# Designing a minibinder against Peptidase S41

An exposed β-strand edge poses a two-part chemical problem. Its backbone amides and carbonyls need hydrogen-bond partners at the proper spacing, while the side chains around it, some nonpolar and some charged, need compatible neighbours. The site here is such an edge on Peptidase S41 from the FCB group of bacteria, and the sequence shown may be a single domain of that protein. All structures and binding effects described below are computed, and none has been measured.

Target sequence: MLADHIGYLEITGFHNPVSAFRADLTKQMTLLSGAKAVILDLRNNGGGSPEAVQLISSYFFDRNKPVHLNTLYFRNRDSSTDFYTLQNIEGPDLQSKPLLILTSDYTFSAAEEFTYNMQSLKRATIVGETTGGGAHPVNRHTISEAIVAIIPVGRAINPITKTNWEGVGIKPDVEVDEENALDKAVELLSGS

Starting binder sequence: SNIPITFIFILWEEEESDDYDNIVRQILDIVRALRDGKITLEEAVKKIEEVNPRIKVKVRIEN

A model of the two together, with the target as the first chain:
Amino acid sequence: MLADHIGYLEITGFHNPVSAFRADLTKQMTLLSGAKAVILDLRNNGGGSPEAVQLISSYFFDRNKPVHLNTLYFRNRDSSTDFYTLQNIEGPDLQSKPLLILTSDYTFSAAEEFTYNMQSLKRATIVGETTGGGAHPVNRHTISEAIVAIIPVGRAINPITKTNWEGVGIKPDVEVDEENALDKAVELLSGS
Amino acid sequence: SNIPITFIFILWEEEESDDYDNIVRQILDIVRALRDGKITLEEAVKKIEEVNPRIKVKVRIEN
């Protein structure tokens, strides 16, 4: 949705398989291409998959140059996976759009990866609260129908910072309570 | 009809990885004690964080 030619999109999850939301994603990115600037709202986003992070991130970078977003190390395989922006994606090129990301203390896991990658690459301004602090790839342990334990099996390694946000979260560039983050972001984009 | 699900997230620095399997076993034993009603959620969180100084616990309860 647009306000004063500002594009707004709430992303509540980084879903897998990517094919399940791809048509809607292409539609949403096309709507954002008409805007002068973009606000991505991750305040209610508890995470998802790194492949979805990769796909969505790719809209905001040069399609002619792969950008190293993140590396995931997996203890169980003693191996790493590098994630670069994708070059062959459907939809508009948003690399020139100013980008703000809204966060809260609920923002977690893959949503934090998206945020951390964009912040470290200086691609986006983060507005809101310090996030939840879940950086590492995990295994899910179903203990009962009512209790699930989520335990790390590796680590994220940002190619710029050489570290991650595990246990501490991501401090916003502009700190405001989550309920005021959208209004603050709109204010920042209005050039005052 | 939905029972709330308690997600117990372990936030963990892995610099001391030679004890990994033992630490995971201790954590899971504590969570099983919570399942069995032997300890409260607050007690489970405290016990898990006592297993290793590099562990923090974040709990989310969702329907």

The binder has 63 residues, so every higher residue number below belongs to the target. In the starting model, the binder's first strand pairs with the backbone of target A146, V148 and I150. Its helix lies against target I143, I147 and I151, and its second strand reaches target Y106 and F108. Each mutant is made from, and compared with, the best design so far, called the reference.

## 1. I3L + I8V

Binder I3, in a loop, only grazes target E145 and A146. I8, in the first strand, forms backbone hydrogen bonds with target V148 and I150. The double mutant ranks about level with the start, which remains the reference.

L3 has no steady target contact, and V8 keeps both backbone pairings. Valine is nonpolar and β-branched like isoleucine, which probably lets it preserve the strand.

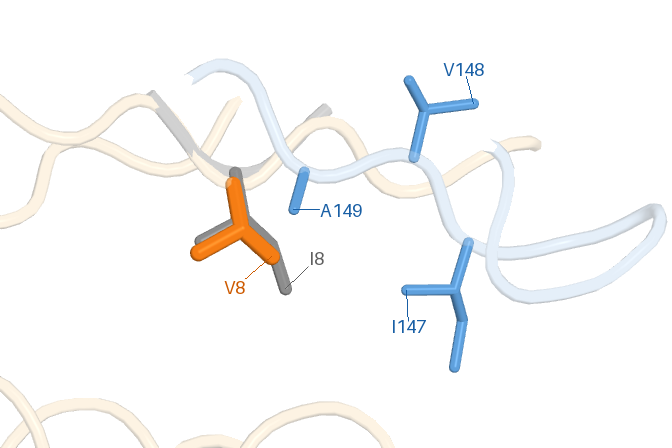
I8V beside target I147, V148 and A149, with the old side chain in gray, the new one in orange and target residues in blue. In every panel, a dashed line is a polar contact in that particular model; only those that persist from model to model count as bonds in the text.

## 2. I10V + E13D

In the first strand, I10 pairs with the backbone of target I150 and rests against I151 and P152. Loop residue E13 makes only slight contact with target R155 and E166. Predicted affinity is higher, and both mutations enter the reference.

V10 keeps the same contacts, while D13 forms a salt bridge with R155. The shorter acid may position its carboxylate better, although neither mutation is tested alone and the credit cannot be divided.

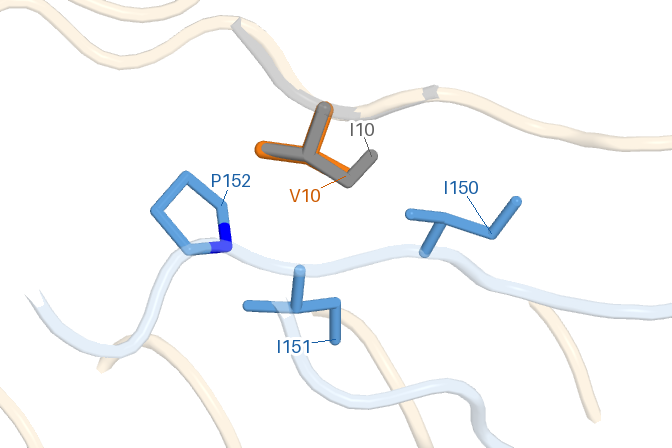
I10V with target I150, I151 and P152.

## 3. I8Q

A polar amide replaces I8, midway along the pairing with target V148 and I150. This mutant ranks far worse and is discarded.

The binder shifts, leaving Q8 only brushing I150. Binder I5 takes over the backbone bonds that T6 made to target A146 and V148, and binder F7 leaves V148. A nonpolar, β-branched side chain at position 8 seems to hold the strand in register, even though its steady target contacts run through the backbone.

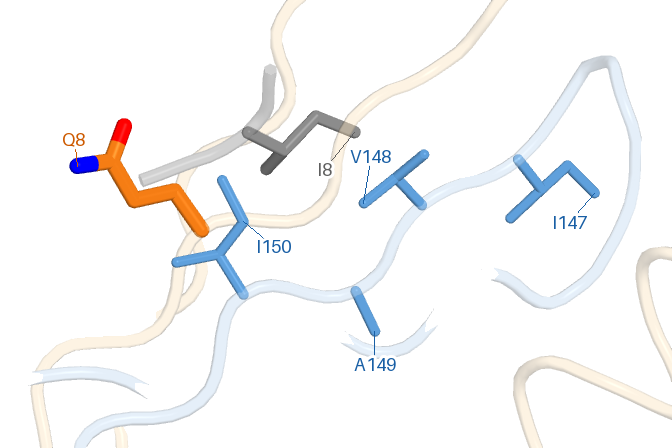
I8Q alongside target I147, V148, A149 and I150.

## 4. L11K + V31W

L11, at the end of the first strand, sits against target F108, G133 and G167, and helix residue V31 touches target I143. The pair comes out far behind in the prediction, so the reference stands.

The model cannot place this binder with confidence, so there are no new contacts to interpret. Lysine may bring a charge into a snug site, or tryptophan may crowd the helix face, and either or both could be responsible.

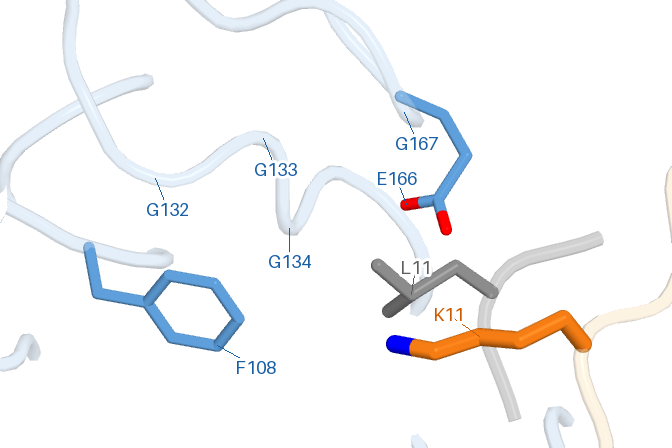
L11K among target F108, G132, G133, G134, E166 and G167.

## 5. T6A

Alanine replaces T6, a first-strand residue whose backbone bonds to target A146 and V148. By the model, the mutant is more likely to bind, and it becomes the reference.

A6 keeps both pairings. Elsewhere, binder V31 gains contact with target A149, and binder S17 loses a backbone hydrogen bond to target R75. The smaller side chain may let the binder settle a little differently, but the contacts at position 6 do not explain the gain.

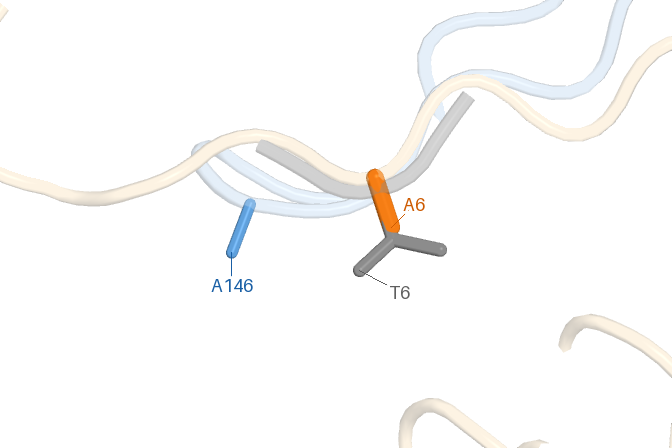
T6A next to target A146.

## 6. E14Q

In the current reference, loop residue E14 makes a salt bridge with target R75 and a backbone hydrogen bond to R155. Exchanging its acid for an amide gives higher predicted affinity, and E14Q is carried forward.

Q14 trades those contacts for a hydrogen bond to the backbone of target G154. Glutamine's side chain can donate a hydrogen bond, which a carboxylate cannot. That bond may be worth more here than a salt bridge competing with water.

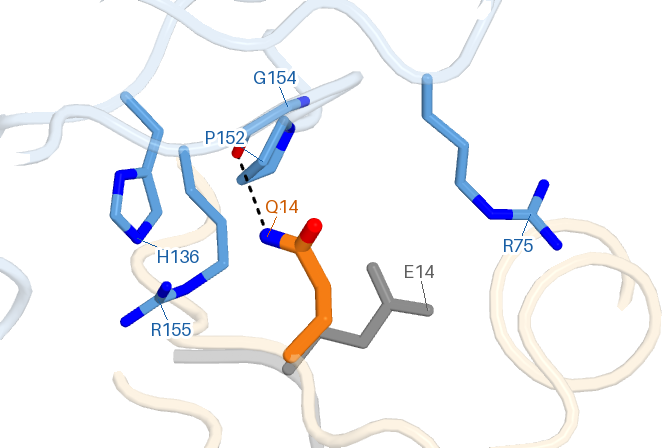
E14Q with target R75, H136, P152, G154 and R155.

## 7. I8Y + L28F

Aromatic rings replace I8, which pairs with target V148 and I150, and helix residue L28, which leans on target H141 and I151. Predicted affinity is far lower, and neither mutation is kept.

No reliable binding arrangement emerges. The rings may overfill the space between strand, helix and target. Mutant 3 shows that position 8 is sensitive, but this does not clear L28F of a share in the loss.

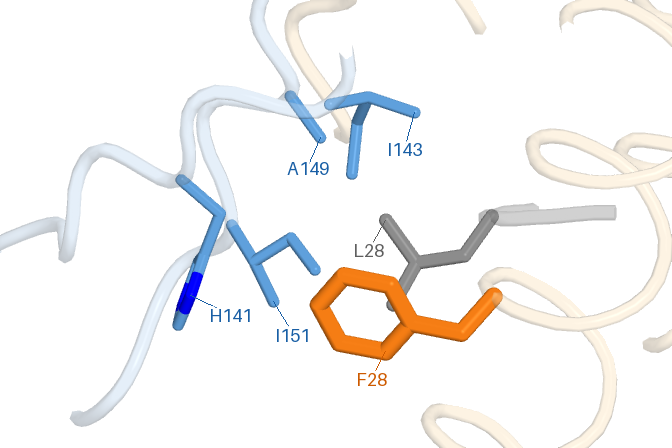
L28F near target H141, I143, A149 and I151.

## 8. I3L

This mutation now appears alone, in a reference where I3 touches target E145. The ranking is essentially unchanged, and isoleucine stays.

As in mutant 1, L3 finds no lasting contact with the target. The contact between this loop and E145 therefore appears to contribute little.

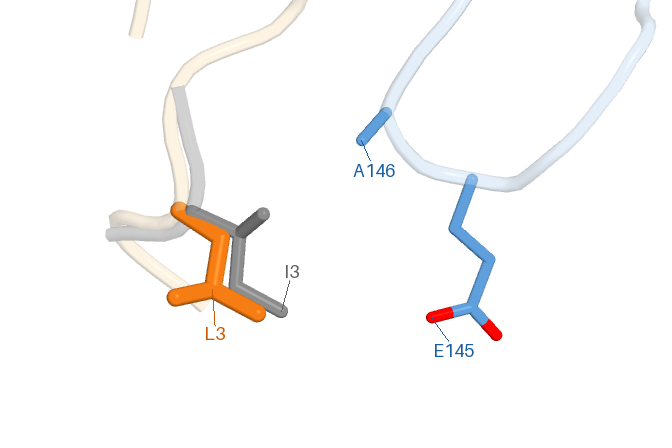
I3L beside target E145 and A146.

## 9. F9Y

A hydroxyl is added to F9, the first-strand ring that lies against target F108 and I150. The mutant comes out even in the prediction, and the reference keeps F9.

Y9 touches the same two residues and gains no hydrogen bond to the target. The ring probably does the work in both cases, with the hydroxyl merely tolerated.

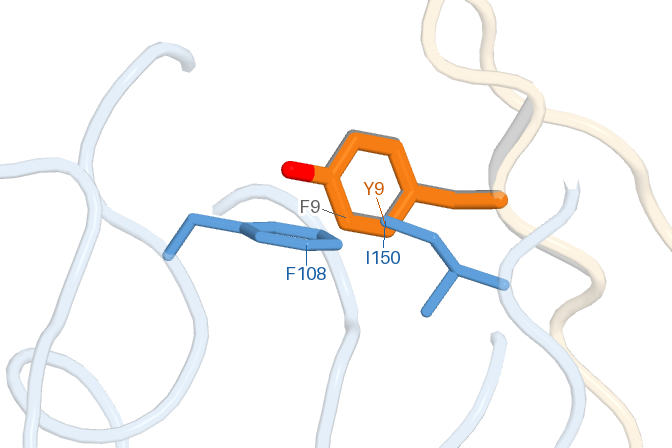
F9Y with target F108 and I150.

## 10. I27V

Helix residue I27, in contact with target I151, is shortened by one carbon. Predicted affinity stays about the same, and the mutation is not adopted.

V27 scarcely reaches I151. The weakened contact may be cheap because binder V10, V24 and L28 also cover that side chain.

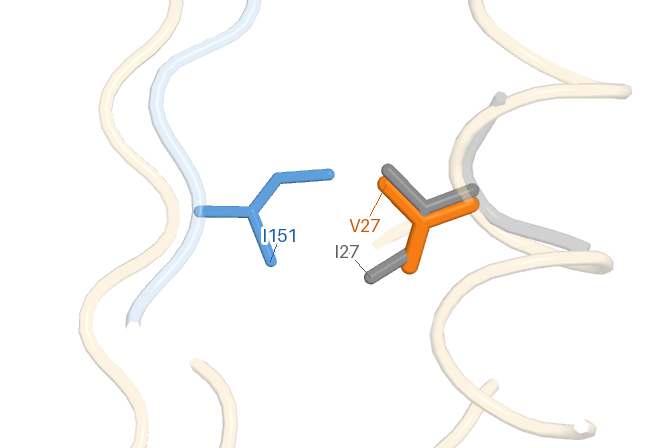
I27V next to target I151.

## 11. V24N

Asparagine replaces V24, another helix residue resting on target I151. The model rates this mutant as less likely to bind, so valine is retained.

N24 only skims target H141 and I151. The binder's loop changes too: D13 loses its hydrogen bond to target H136 and its contact with E166, and Q14 loses its bond to G154. A polar amide is probably a poor partner for I151, and looser helix packing may disturb the loop.

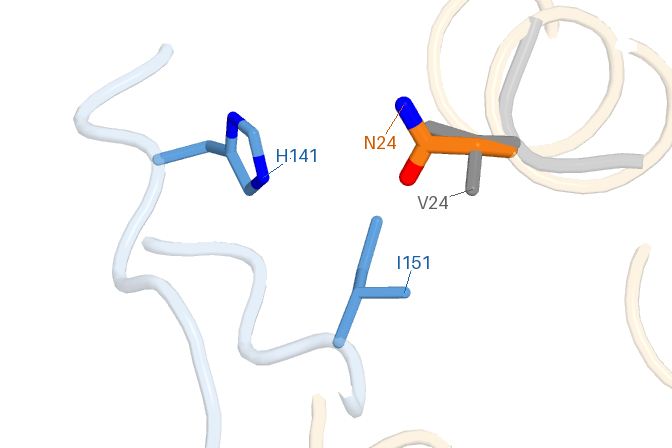
V24N with target H141 and I151.

## 12. L11V

Here L11, which fits against target F108, G133 and G167, becomes a shorter, β-branched residue. The mutant ranks far worse, and the reference is unchanged.

V11 touches target E166 in place of those partners. Binder K56 stops packing against G167, and a new hydrogen bond from binder K58 to the target G132 backbone does not compensate. Nonpolar character alone seems insufficient: leucine probably has the reach to meet both the ring and the backbone that the glycines leave exposed.

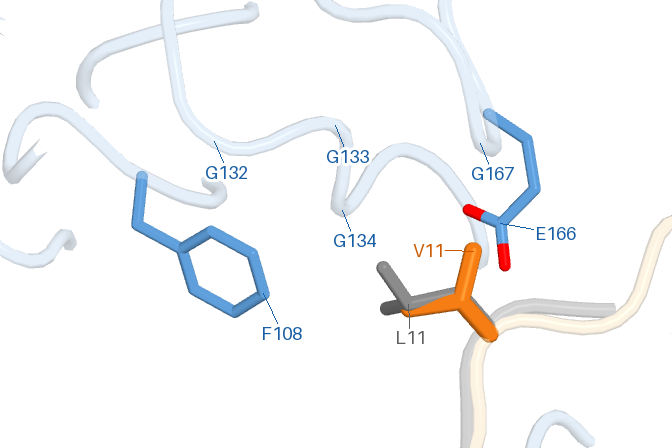
L11V amid target F108, G132, G133, G134, E166 and G167.

## 13. R35K

Lysine takes the place of helix residue R35, which lies against target I143 and S144. The two designs are about equally likely to bind, by the model, and R35 stays.

K35 keeps both contacts, though binder V31 loses touch with target A149. Either long, positively charged side chain apparently supplies the packing, with no evident need for arginine's guanidinium group.

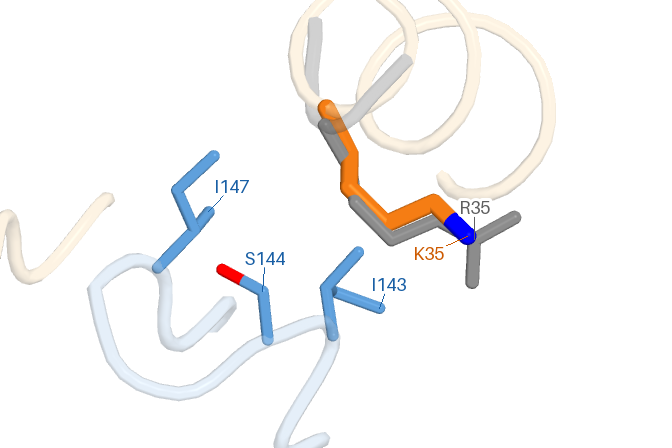
R35K near target I143, S144 and I147.

## 14. Y20I

Helix residue Y20 lies against target R75 and hydrogen-bonds to the backbone of P152. With isoleucine in its place, the design comes out behind in the prediction and is set aside.

I20 still touches R75, but its side chain cannot form the hydrogen bond. Binder Q14 switches from the target backbone at G154 to P152, and binder W12 gains contact with I151. Losing tyrosine's hydroxyl and flat ring plausibly costs more than these adjustments return.

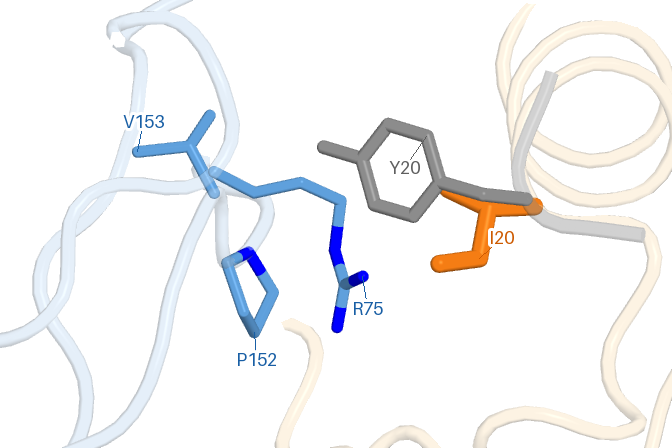
Y20I with target R75, P152 and V153.

## 15. F7E

An acid replaces first-strand residue F7, whose ring covers target V148 and I150. Predicted affinity hardly moves, and the reference retains F7.

E7 loses the V148 contact, still touches I150 and forms a salt bridge with target R140. The new charge pair may offset the lost nonpolar packing, which would explain how such different side chains serve about equally well.

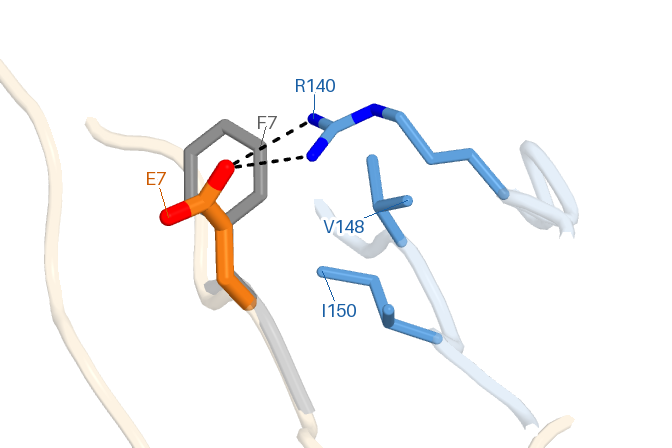
F7E beside target R140, V148 and I150.

## 16. Y20R

Arginine replaces Y20, the ring that meets target R75 and bonds to the P152 backbone. The model finds this mutant far less likely to bind, and tyrosine remains.

R20 keeps a hydrogen bond to P152 and touches target V153, but it puts a positive charge close to R75. Binder Q14 exchanges its G154 bond for bonds to R75 and P152, while binder I27 and V31 lose contact with target I151 and A149, respectively. Charge repulsion that displaces the helix is a likely reason why arginine fares worse than neutral isoleucine.

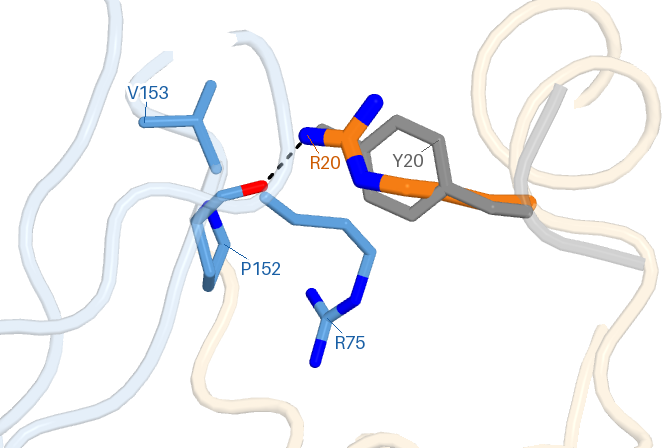
Y20R near target R75, P152 and V153.

## The final design and what the target wants

The best design overall is mutant 6, which carries T6A + I10V + E13D + E14Q. It ranks far better than the start, and its interface is predicted with confidence.

Final binder sequence: SNIPIAFIFVLWDQEESDDYDNIVRQILDIVRALRDGKITLEEAVKKIEEVNPRIKVKVRIEN

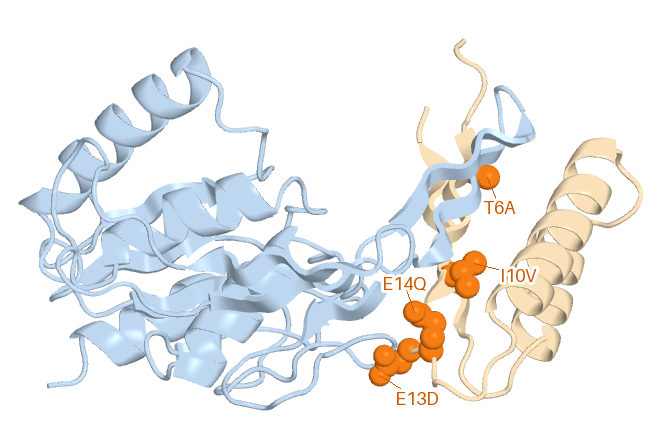
The whole final complex, with the target in pale blue, the binder in pale orange and the side chains that differ from the start as orange spheres.

The predictions favor a binder strand that pairs in register with target A146, V148 and I150 through positions 6, 8 and 10. Alanine does better than threonine at 6, and isoleucine or valine suits 8 and 10. An aromatic ring at 9 covers target F108 and I150, while position 11 appears to need leucine's reach toward F108 and the nearby glycines.

In the binder's loop, the favored arrangement is aspartate at 13, tested only together with V10, facing target R155, and glutamine at 14 bonding to the G154 backbone. On the helix, the model prefers tyrosine at 20 and nonpolar valine at 24, with L28 and V31 continuing the nonpolar face. Binder positions 3, 7, 27 and 35 accept the substitutions tried, without gain.

The predictions argue against a polar amide at 8 or 24, a shorter side chain at 11, and replacing tyrosine at 20, above all with a positive charge beside target R75. They also disfavor L11K + V31W and I8Y + L28F, though only as pairs.